Interviewer: The target is a bacterial HTH merR-type domain-containing protein.

Target sequence: MKRLPLTTADILRKVGIPRHKLYYLEEMGYITPRLKPIGNVELRLFTQEDLQKITLLWKYLKEGFNHELAYEKTMKDLGRGKR

Starting nanobody, numbered sequentially along the chain: EVQLVESGGGLVQPGGSLRLSCAASDYRVIESLNGWYRQAPGKGREFVAAILWNGETPYADSVKGRFTISRDNSKNTVYLQMNSLRAEDTAVYYCAAEEDFGFEWDYWGQGTQVTVSS

Modelled complex:
Amino acid sequence: MKRLPLTTADILRKVGIPRHKLYYLEEMGYITPRLKPIGNVELRLFTQEDLQKITLLWKYLKEGFNHELAYEKTMKDLGRGKR
Amino acid sequence: EVQLVESGGGLVQPGGSLRLSCAASDYRVIESLNGWYRQAPGKGREFVAAILWNGETPYADSVKGRFTISRDNSKNTVYLQMNSLRAEDTAVYYCAAEEDFGFEWDYWGQGTQVTVSS
């Protein structure tokens, strides 16, 4: 059973986050996808852990938290889920 | 041993169409990442199209709207439908496959010649 990477399109579809919001999270350094070149095209590849993180970030942003507080809440949730 | 075998090349007039096929010996290479490259005489190998595990199909700008990559997993085959062919499309076309989500193509076919000439 392979753990297939997720593309930007997969993230947009699964989370419902707009592209410009996802790009913003990347610009802020909250999400760092791996880059895979295919010829002269570059894909952005996300892990399942990235998906979980983006899902929580987007949830808190939709609830009205600014990006810094949304990130704090997200990281706390992820730390609690690790046990 | 994984093998990729291209077919469908030939001589065609400008504006014509060809469909290339790439048959794989192992279903896992067709279900992952597959691509087509081409190489004209005296030039380096250039990217044409790819099809990803999730069905996304990136294309080189030079072929967008004219070429369509597709995959039939039941036949372990990847296709390249080439329409509105031009002289600059003349090249040997190679299929490629990547098995393990690395950063390099793992397998290449032998190539099939496409010649666009009047």

Designer: Every structure and outcome here comes from computation, not from measurement.

Interviewer: The first step is p.Phe103Gly, in the nanobody's CDR3. Does this variant bind less well than the starting design?

Designer: No, it is predicted to bind better, and it becomes the parent for the next swap. Phe103 rests against target Lys36, whereas glycine only grazes it, and the binder's Gly102 loses a backbone hydrogen bond to the same lysine. Lost contacts don't explain a gain. Perhaps the more flexible loop settles more comfortably.

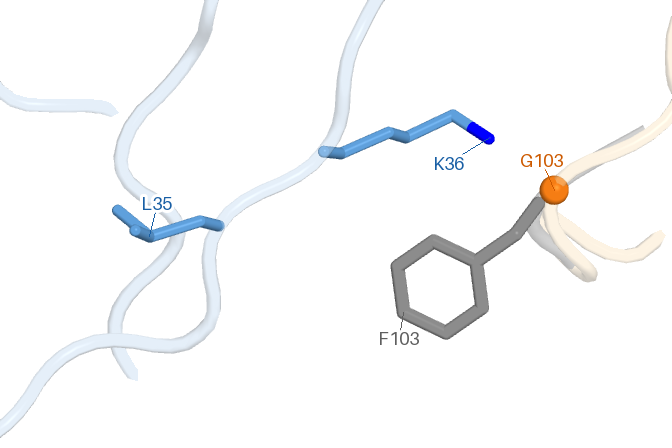
The p.Phe103Gly swap beside target Leu35 and Lys36, with the old side chain in gray, the new residue in orange and target residues in blue. Each close-up shows one of several predicted models, with close polar atoms joined by dashes; the text counts only contacts that most of the models share.

Interviewer: How does p.Asn54Ile with p.Gly102Ala change affinity?

Designer: It probably lowers it sharply, so the parent stays. Asn54, in CDR2, hydrogen-bonds to target Thr7 and Asp10, while Gly102 has no stable contact. The variant yields no reliable model of the complex. Isoleucine cannot make those side-chain bonds, which makes it the suspect, but this step cannot separate the swaps.

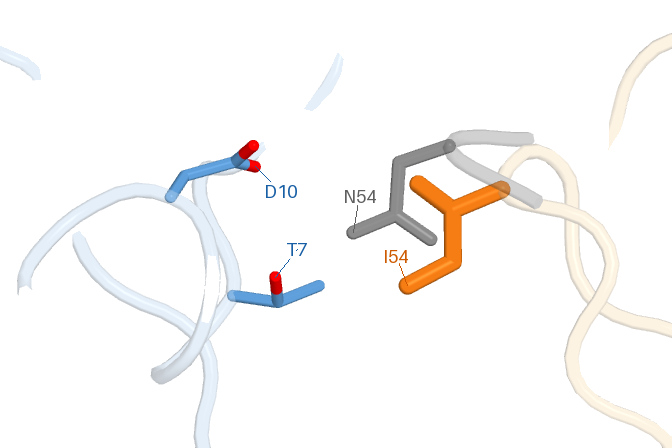
The p.Asn54Ile swap with target Thr7 and Asp10.

Interviewer: Briefly, what is the expected effect of p.Asn54Met with p.Gly102Arg?

Designer: Much weaker predicted binding, again without a trustworthy pose, and neither swap is kept. Methionine is flexible, but it lacks the amide that Asn54 offers to target Thr7 and Asp10. Position 102 changes too, so the blame remains uncertain.

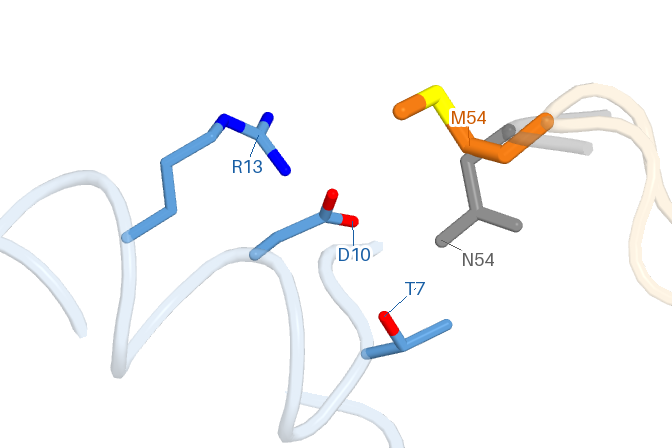
The p.Asn54Met swap with target Thr7, Asp10 and Arg13.

Interviewer: Does the p.Asp100Thr variant bind less well than the parent?

Designer: No, about as well in the prediction, and the parent stays. Asp100 in CDR3 only brushes target Lys2, and threonine makes no lasting contact. The negative charge seems to contribute little here.

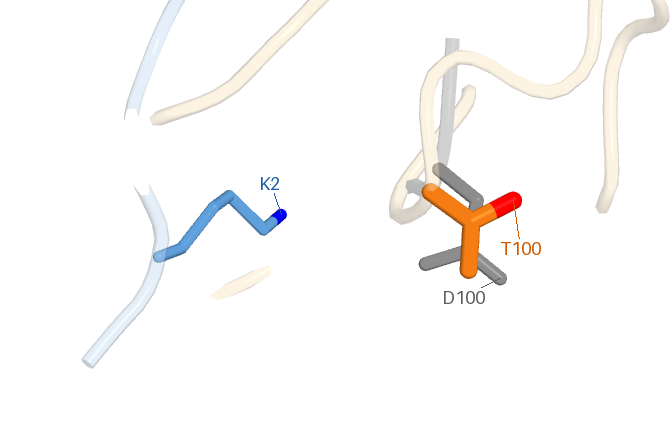
The p.Asp100Thr swap near target Lys2.

Interviewer: How does p.Asn54Ile alone change affinity?

Designer: It probably lowers it greatly, and is dropped. This one swap is enough to leave the model without a convincing pose, with no help from p.Gly102Ala. I infer that target Thr7 and Asp10 need a polar partner: a hydrocarbon side chain would shield them from water without replacing their hydrogen bonds.

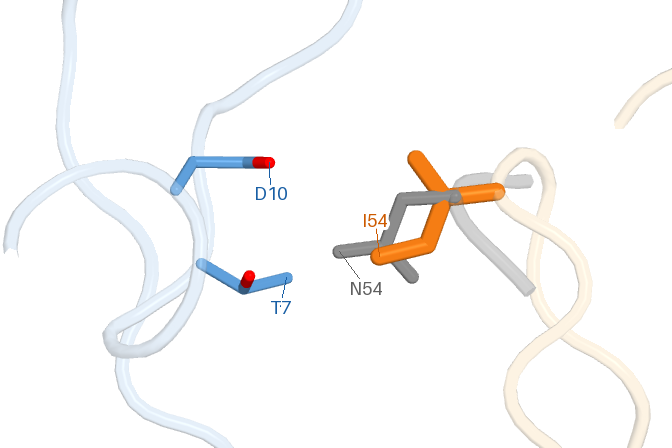
The p.Asn54Ile swap beside target Thr7 and Asp10.

Interviewer: What effect on binding do you expect from p.Trp53Tyr?

Designer: A large predicted loss, so the parent keeps tryptophan. Trp53, in CDR2, lies against target Leu4, Pro5 and Leu45 and hydrogen-bonds to the Pro5 backbone. With tyrosine, no dependable complex emerges. Both are aromatic, but tyrosine has less surface and carries its donor elsewhere, so it probably cannot both cover the patch and make the bond.

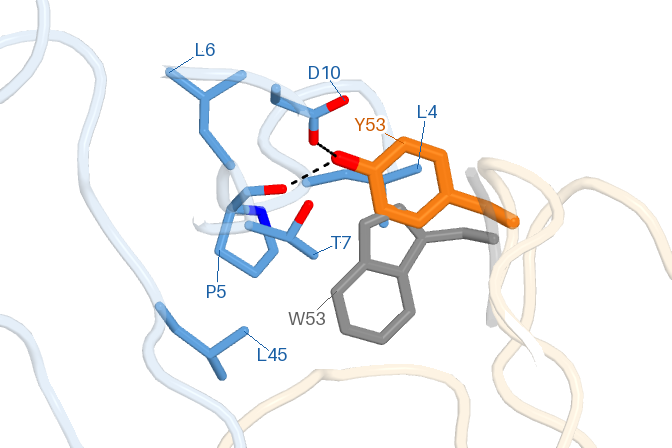
The p.Trp53Tyr swap among target residues including Leu4, Pro5 and Leu45.

Interviewer: Does a variant with p.Pro58Ile and p.Asp100Asn bind less well than the parent?

Designer: No, the prediction is that it binds better, and both swaps enter the new parent. Pro58 in CDR2 contacts only target Val41, whereas isoleucine reaches Ile38, Val41 and Leu43, a hydrophobic cluster that suits a branched side chain. Asn100 skims target Lys2 as aspartate does, and the binder's Asn54 stops packing against target Asp10 but keeps its hydrogen bonds. The wider coverage at 58 is a plausible cause, though it isn't isolated.

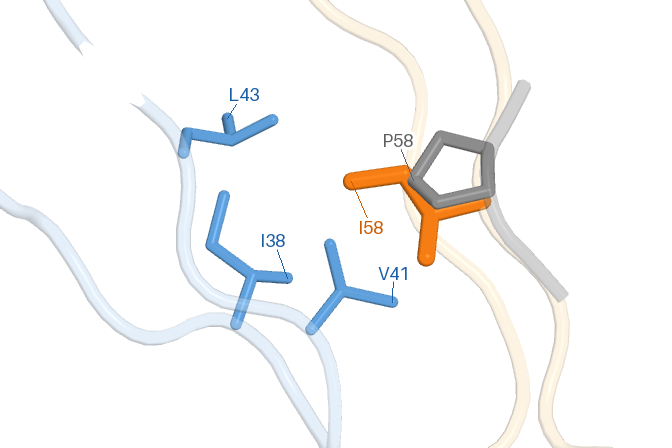
The p.Pro58Ile swap with target Ile38, Val41 and Leu43.

Interviewer: What does p.Leu33Asp do to affinity?

Designer: It probably reduces it severely, and is discarded. Leu33, in CDR1, sits against target Ile38, and with aspartate the pose becomes unreliable. Target Lys36 is nearby, but burying a carboxylate against isoleucine likely costs more than any attraction to the lysine returns.

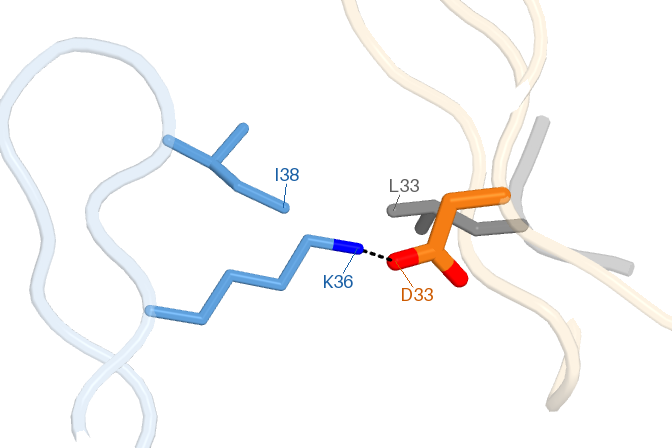
The p.Leu33Asp swap near target Lys36 and Ile38.

Interviewer: In short, what should p.Ile30Ser with p.Gly103Phe do to binding?

Designer: They are expected to have essentially no effect, so the parent is unchanged. Neither residue at CDR1 position 30 holds a contact. The restored Phe103 only grazes target Lys36, as glycine does, and the binder's Ile58 slips off target Leu43. In this setting the ring finds little to lean on.

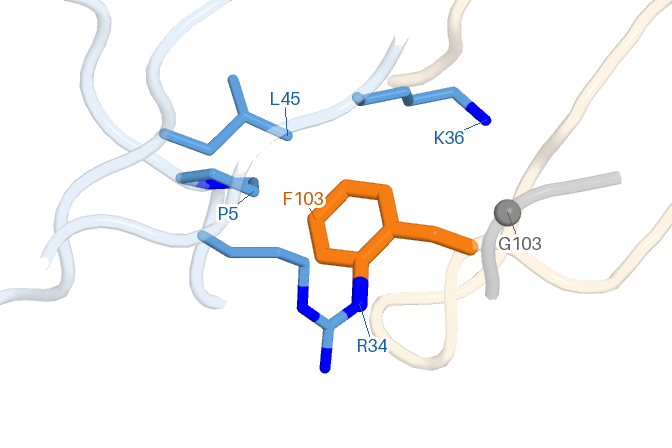
The p.Gly103Phe swap with target Pro5, Arg34, Lys36 and Leu45, with the old binder laid onto the new pose.

Interviewer: Take p.Glu31Leu, p.Glu56Ser and p.Glu99Tyr together. Does that variant bind less well?

Designer: Yes, less well by prediction, and none is kept. Positions 31 and 99 remain marginal, near target Leu4 and Lys2 respectively. Glu56 in CDR2 hydrogen-bonds to and rests on target Thr7, while serine loses touch. That removes a like charge near target Asp10, yet the binder's Asn54 also loses its bond to that aspartate. New packing of binder Leu33 and Glu98 against target Lys36 doesn't compensate. I suspect the thinner polar network, although three swaps leave that open.

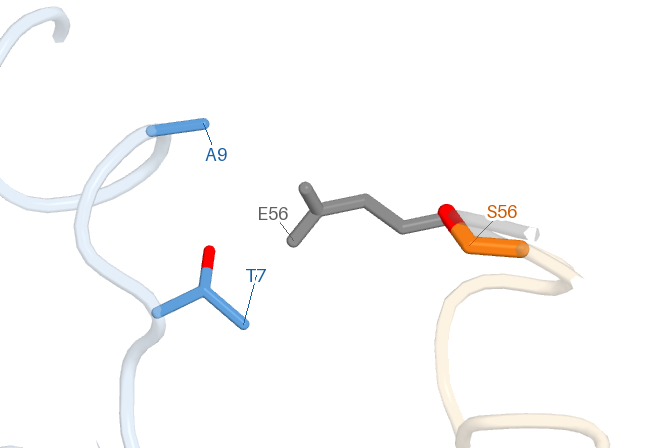
The p.Glu56Ser swap near target Thr7 and Ala9.

Interviewer: How does p.Asn54Leu change affinity?

Designer: It probably lowers it drastically, so Asn54 stays. The hydrogen bonds to target Thr7 and Asp10 vanish, and leucine hardly reaches Asp10. The binder's Glu56 stops packing against target Thr7, although its Leu33 and Glu98 settle against target Lys36. Leucine is close to asparagine in shape, which suggests that the amide is what matters.

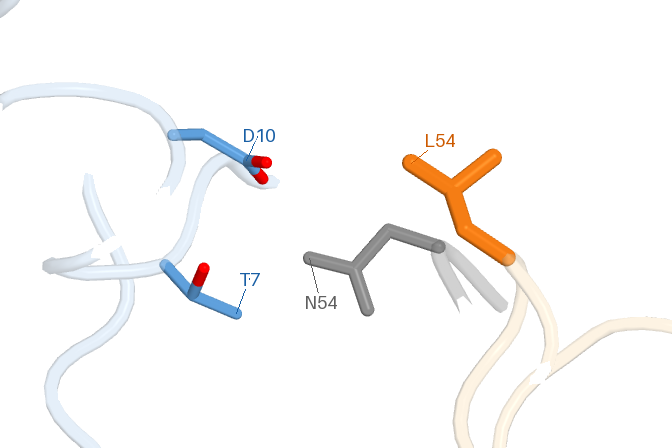
The p.Asn54Leu swap with target Thr7 and Asp10.

Interviewer: What is the expected effect of combining p.Leu52Asp, p.Ile58Leu and p.Phe101Tyr?

Designer: Greatly diminished binding is expected, so the parent stands. In it, Leu52 contacts target Leu43, Ile58 covers the hydrophobic cluster, and Phe101 lies on target Leu4 and Pro5, with a backbone hydrogen bond to Arg34. The variant cannot be placed with confidence. A charge facing target Leu43 is the harshest change chemically, but the others may contribute.

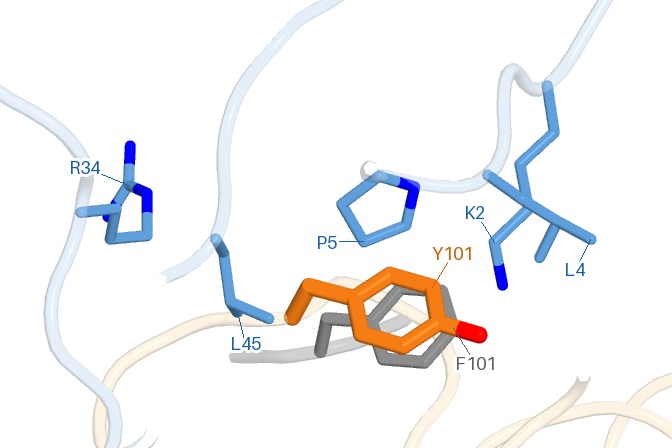
The p.Phe101Tyr swap among target residues including Leu4, Pro5 and Arg34.

Interviewer: Does the p.Leu33Phe variant bind less well than the parent?

Designer: Yes, it is modelled as weaker, and Leu33 is retained. Phenylalanine keeps the contact with target Ile38 and adds Lys36, so the contacts alone don't explain the loss. Given the aspartate result, this position seems to need both a nonpolar side chain and the right shape.

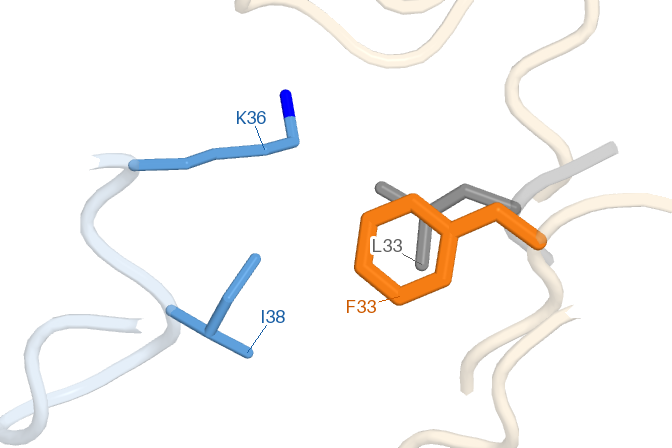
The p.Leu33Phe swap with target Lys36 and Ile38.

Interviewer: How do p.Ala50Val, p.Glu98Trp and p.Gly103Arg together change affinity?

Designer: They probably lower it, and aren't carried forward. Val50 presses on target Ile38, which alanine only brushes. Trp98 trades glutamate's salt bridge with target Lys36 for packing against Lys36 and Leu45, while Arg103 stays peripheral. Meanwhile binder Leu33 and Ile58 both lose target Ile38, and Ile58 also loses target Val41. The added bulk may displace existing contacts, but I can't single out a swap.

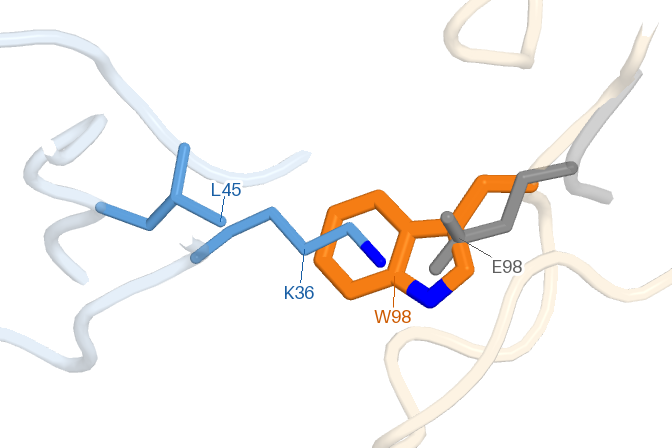
The p.Glu98Trp swap with target Lys36 and Leu45.

Interviewer: And the expected effect of p.Ala50Tyr, in brief?

Designer: Weaker predicted binding, so alanine stays. Tyrosine at this CDR2 position makes fuller contact with target Ile38, but the binder's Ile58 loses target Leu43. Space around Ile38 appears limited, so enlarging one residue can cost a neighbour its fit.

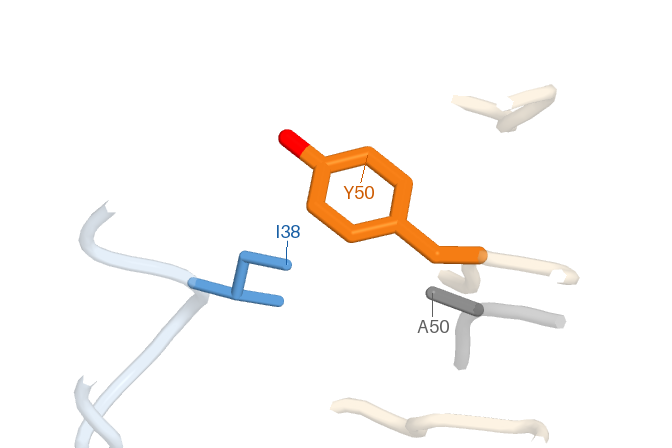
The p.Ala50Tyr swap beside target Ile38.

Interviewer: With p.Glu56Pro and p.Phe101Trp, does the nanobody bind less well than the parent?

Designer: Yes, the model has it binding less well, and both are dropped. Pro56 gives up glutamate's contacts with target Thr7. Trp101 keeps target Pro5 and the backbone bond to Arg34, but exchanges Leu4 for Leu45. Elsewhere, binder Asn54 loses its bond to target Thr7, and Ile58 loses target Leu43. Binder Trp53 gains packing on target Thr7, as Leu33 and Glu98 do on target Lys36. The lost hydrogen bonds may outweigh that packing, though either swap could be responsible.

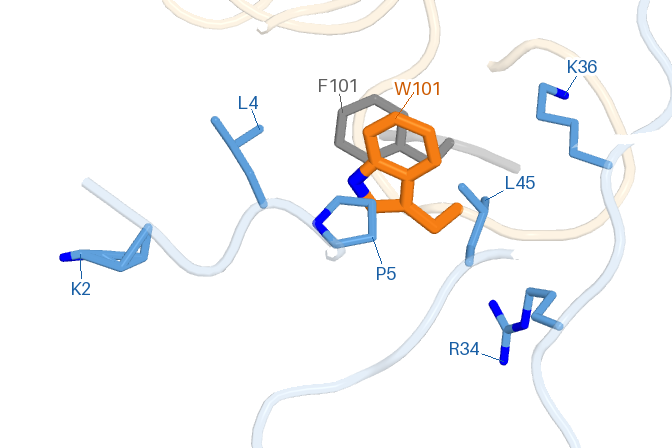
The p.Phe101Trp swap among target residues including Leu4, Pro5, Arg34 and Leu45.

Interviewer: How does p.Leu52Ile with p.Phe101Tyr change affinity?

Designer: It probably lowers it, leaving the parent in place. Ile52 contacts target Leu43 just as leucine does. Tyr101 keeps target Leu4 and Pro5, adds Lys2, and hydrogen-bonds to the Arg3 backbone, while the bond to Arg34 goes. These contacts offer no clear reason for the decline.

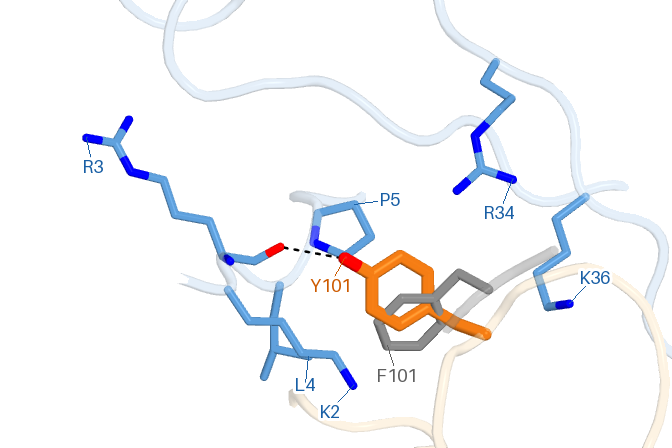
The p.Phe101Tyr swap among target residues including Lys2, Arg3, Leu4 and Pro5.

Interviewer: What do you expect from p.Glu98Asp, p.Gly102Arg and p.Gly103Phe together?

Designer: They are expected to enhance binding, and all three enter the new parent. Asp98 gives up the salt bridge with target Lys36, and Arg102 only skims that lysine. Phe103, however, now nestles against target Lys36, Ile38, Leu43 and Leu45. Binder Glu31 gains a backbone hydrogen bond to target Lys2, and Phe101 packs there too. Phenylalanine at 103 achieves little in earlier steps, so the swaps at 98 and 102 may let the ring reach this hydrophobic surface.

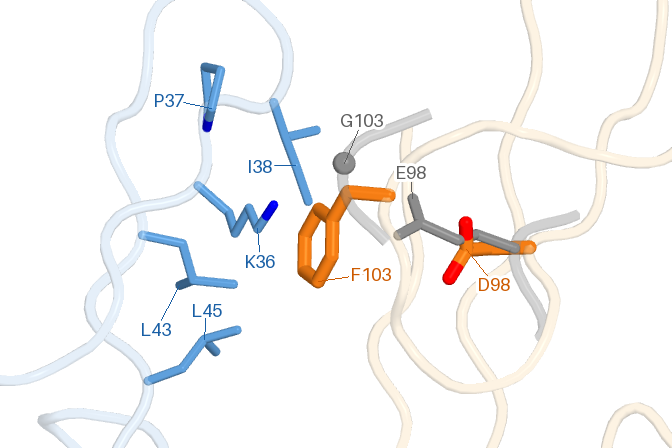
The p.Gly103Phe and p.Glu98Asp swaps with target Lys36, Pro37, Ile38, Leu43 and Leu45.

Interviewer: Does the p.Phe103Asp variant bind less well than that parent?

Designer: Yes, its computed binding is weaker, so Phe103 stays. Aspartate replaces the ring's packing with a backbone hydrogen bond to target Lys36. That lysine also gains a salt bridge from binder Asp98, a backbone bond from Arg102 and packing from Leu33, and binder Glu56 is no longer close to target Asp10. Even so, the variant loses, which suggests that covering the hydrophobic surface is worth more than these polar gains.

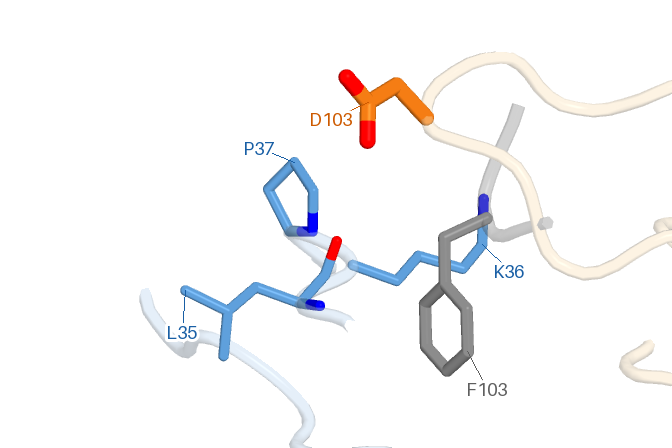
The p.Phe103Asp swap with target Leu35, Lys36 and Pro37, with the old binder laid onto the new pose.

Interviewer: Which design comes out best overall?

Designer: The one carrying p.Pro58Ile, p.Glu98Asp, p.Asp100Asn and p.Gly102Arg, with Phe103 back as it began. It is predicted to bind far better than the start, with a confidently modelled interface.

Its sequence is: EVQLVESGGGLVQPGGSLRLSCAASDYRVIESLNGWYRQAPGKGREFVAAILWNGETIYADSVKGRFTISRDNSKNTVYLQMNSLRAEDTAVYYCAADENFRFEWDYWGQGTQVTVSS

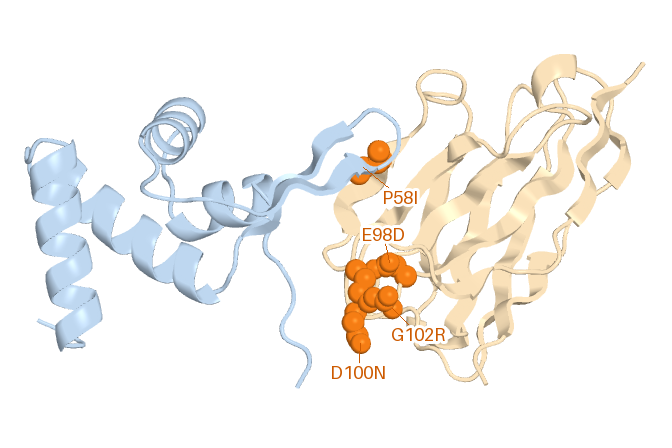
The whole final complex, with the target in pale blue, the binder in pale orange and side chains that differ from the start as orange spheres.

Interviewer: What does this target want from a binder?

Designer: The predictions favor two hydrophobic patches and a polar anchor. Target Leu4 and Pro5 take the binder's aromatic Trp53 and Phe101, with tryptophan also bonding to the Pro5 backbone. Target Ile38, Val41, Leu43 and Leu45 take closely fitted nonpolar side chains: Leu33, framework Phe47, a small Ala50, Leu52, Ile58 and Phe103, whose value seems to depend on the surrounding loop. Target Thr7 and Asp10 take hydrogen bonds from the binder's Asn54, apparently supported by Glu56 at Thr7.

The predictions argue against hydrophobic residues at binder position 54, tyrosine at 53, large rings at 33 or 50, and carboxylates facing the hydrophobic patches. Positions 30 and 100 look tolerant, and a salt bridge to target Lys36 appears dispensable.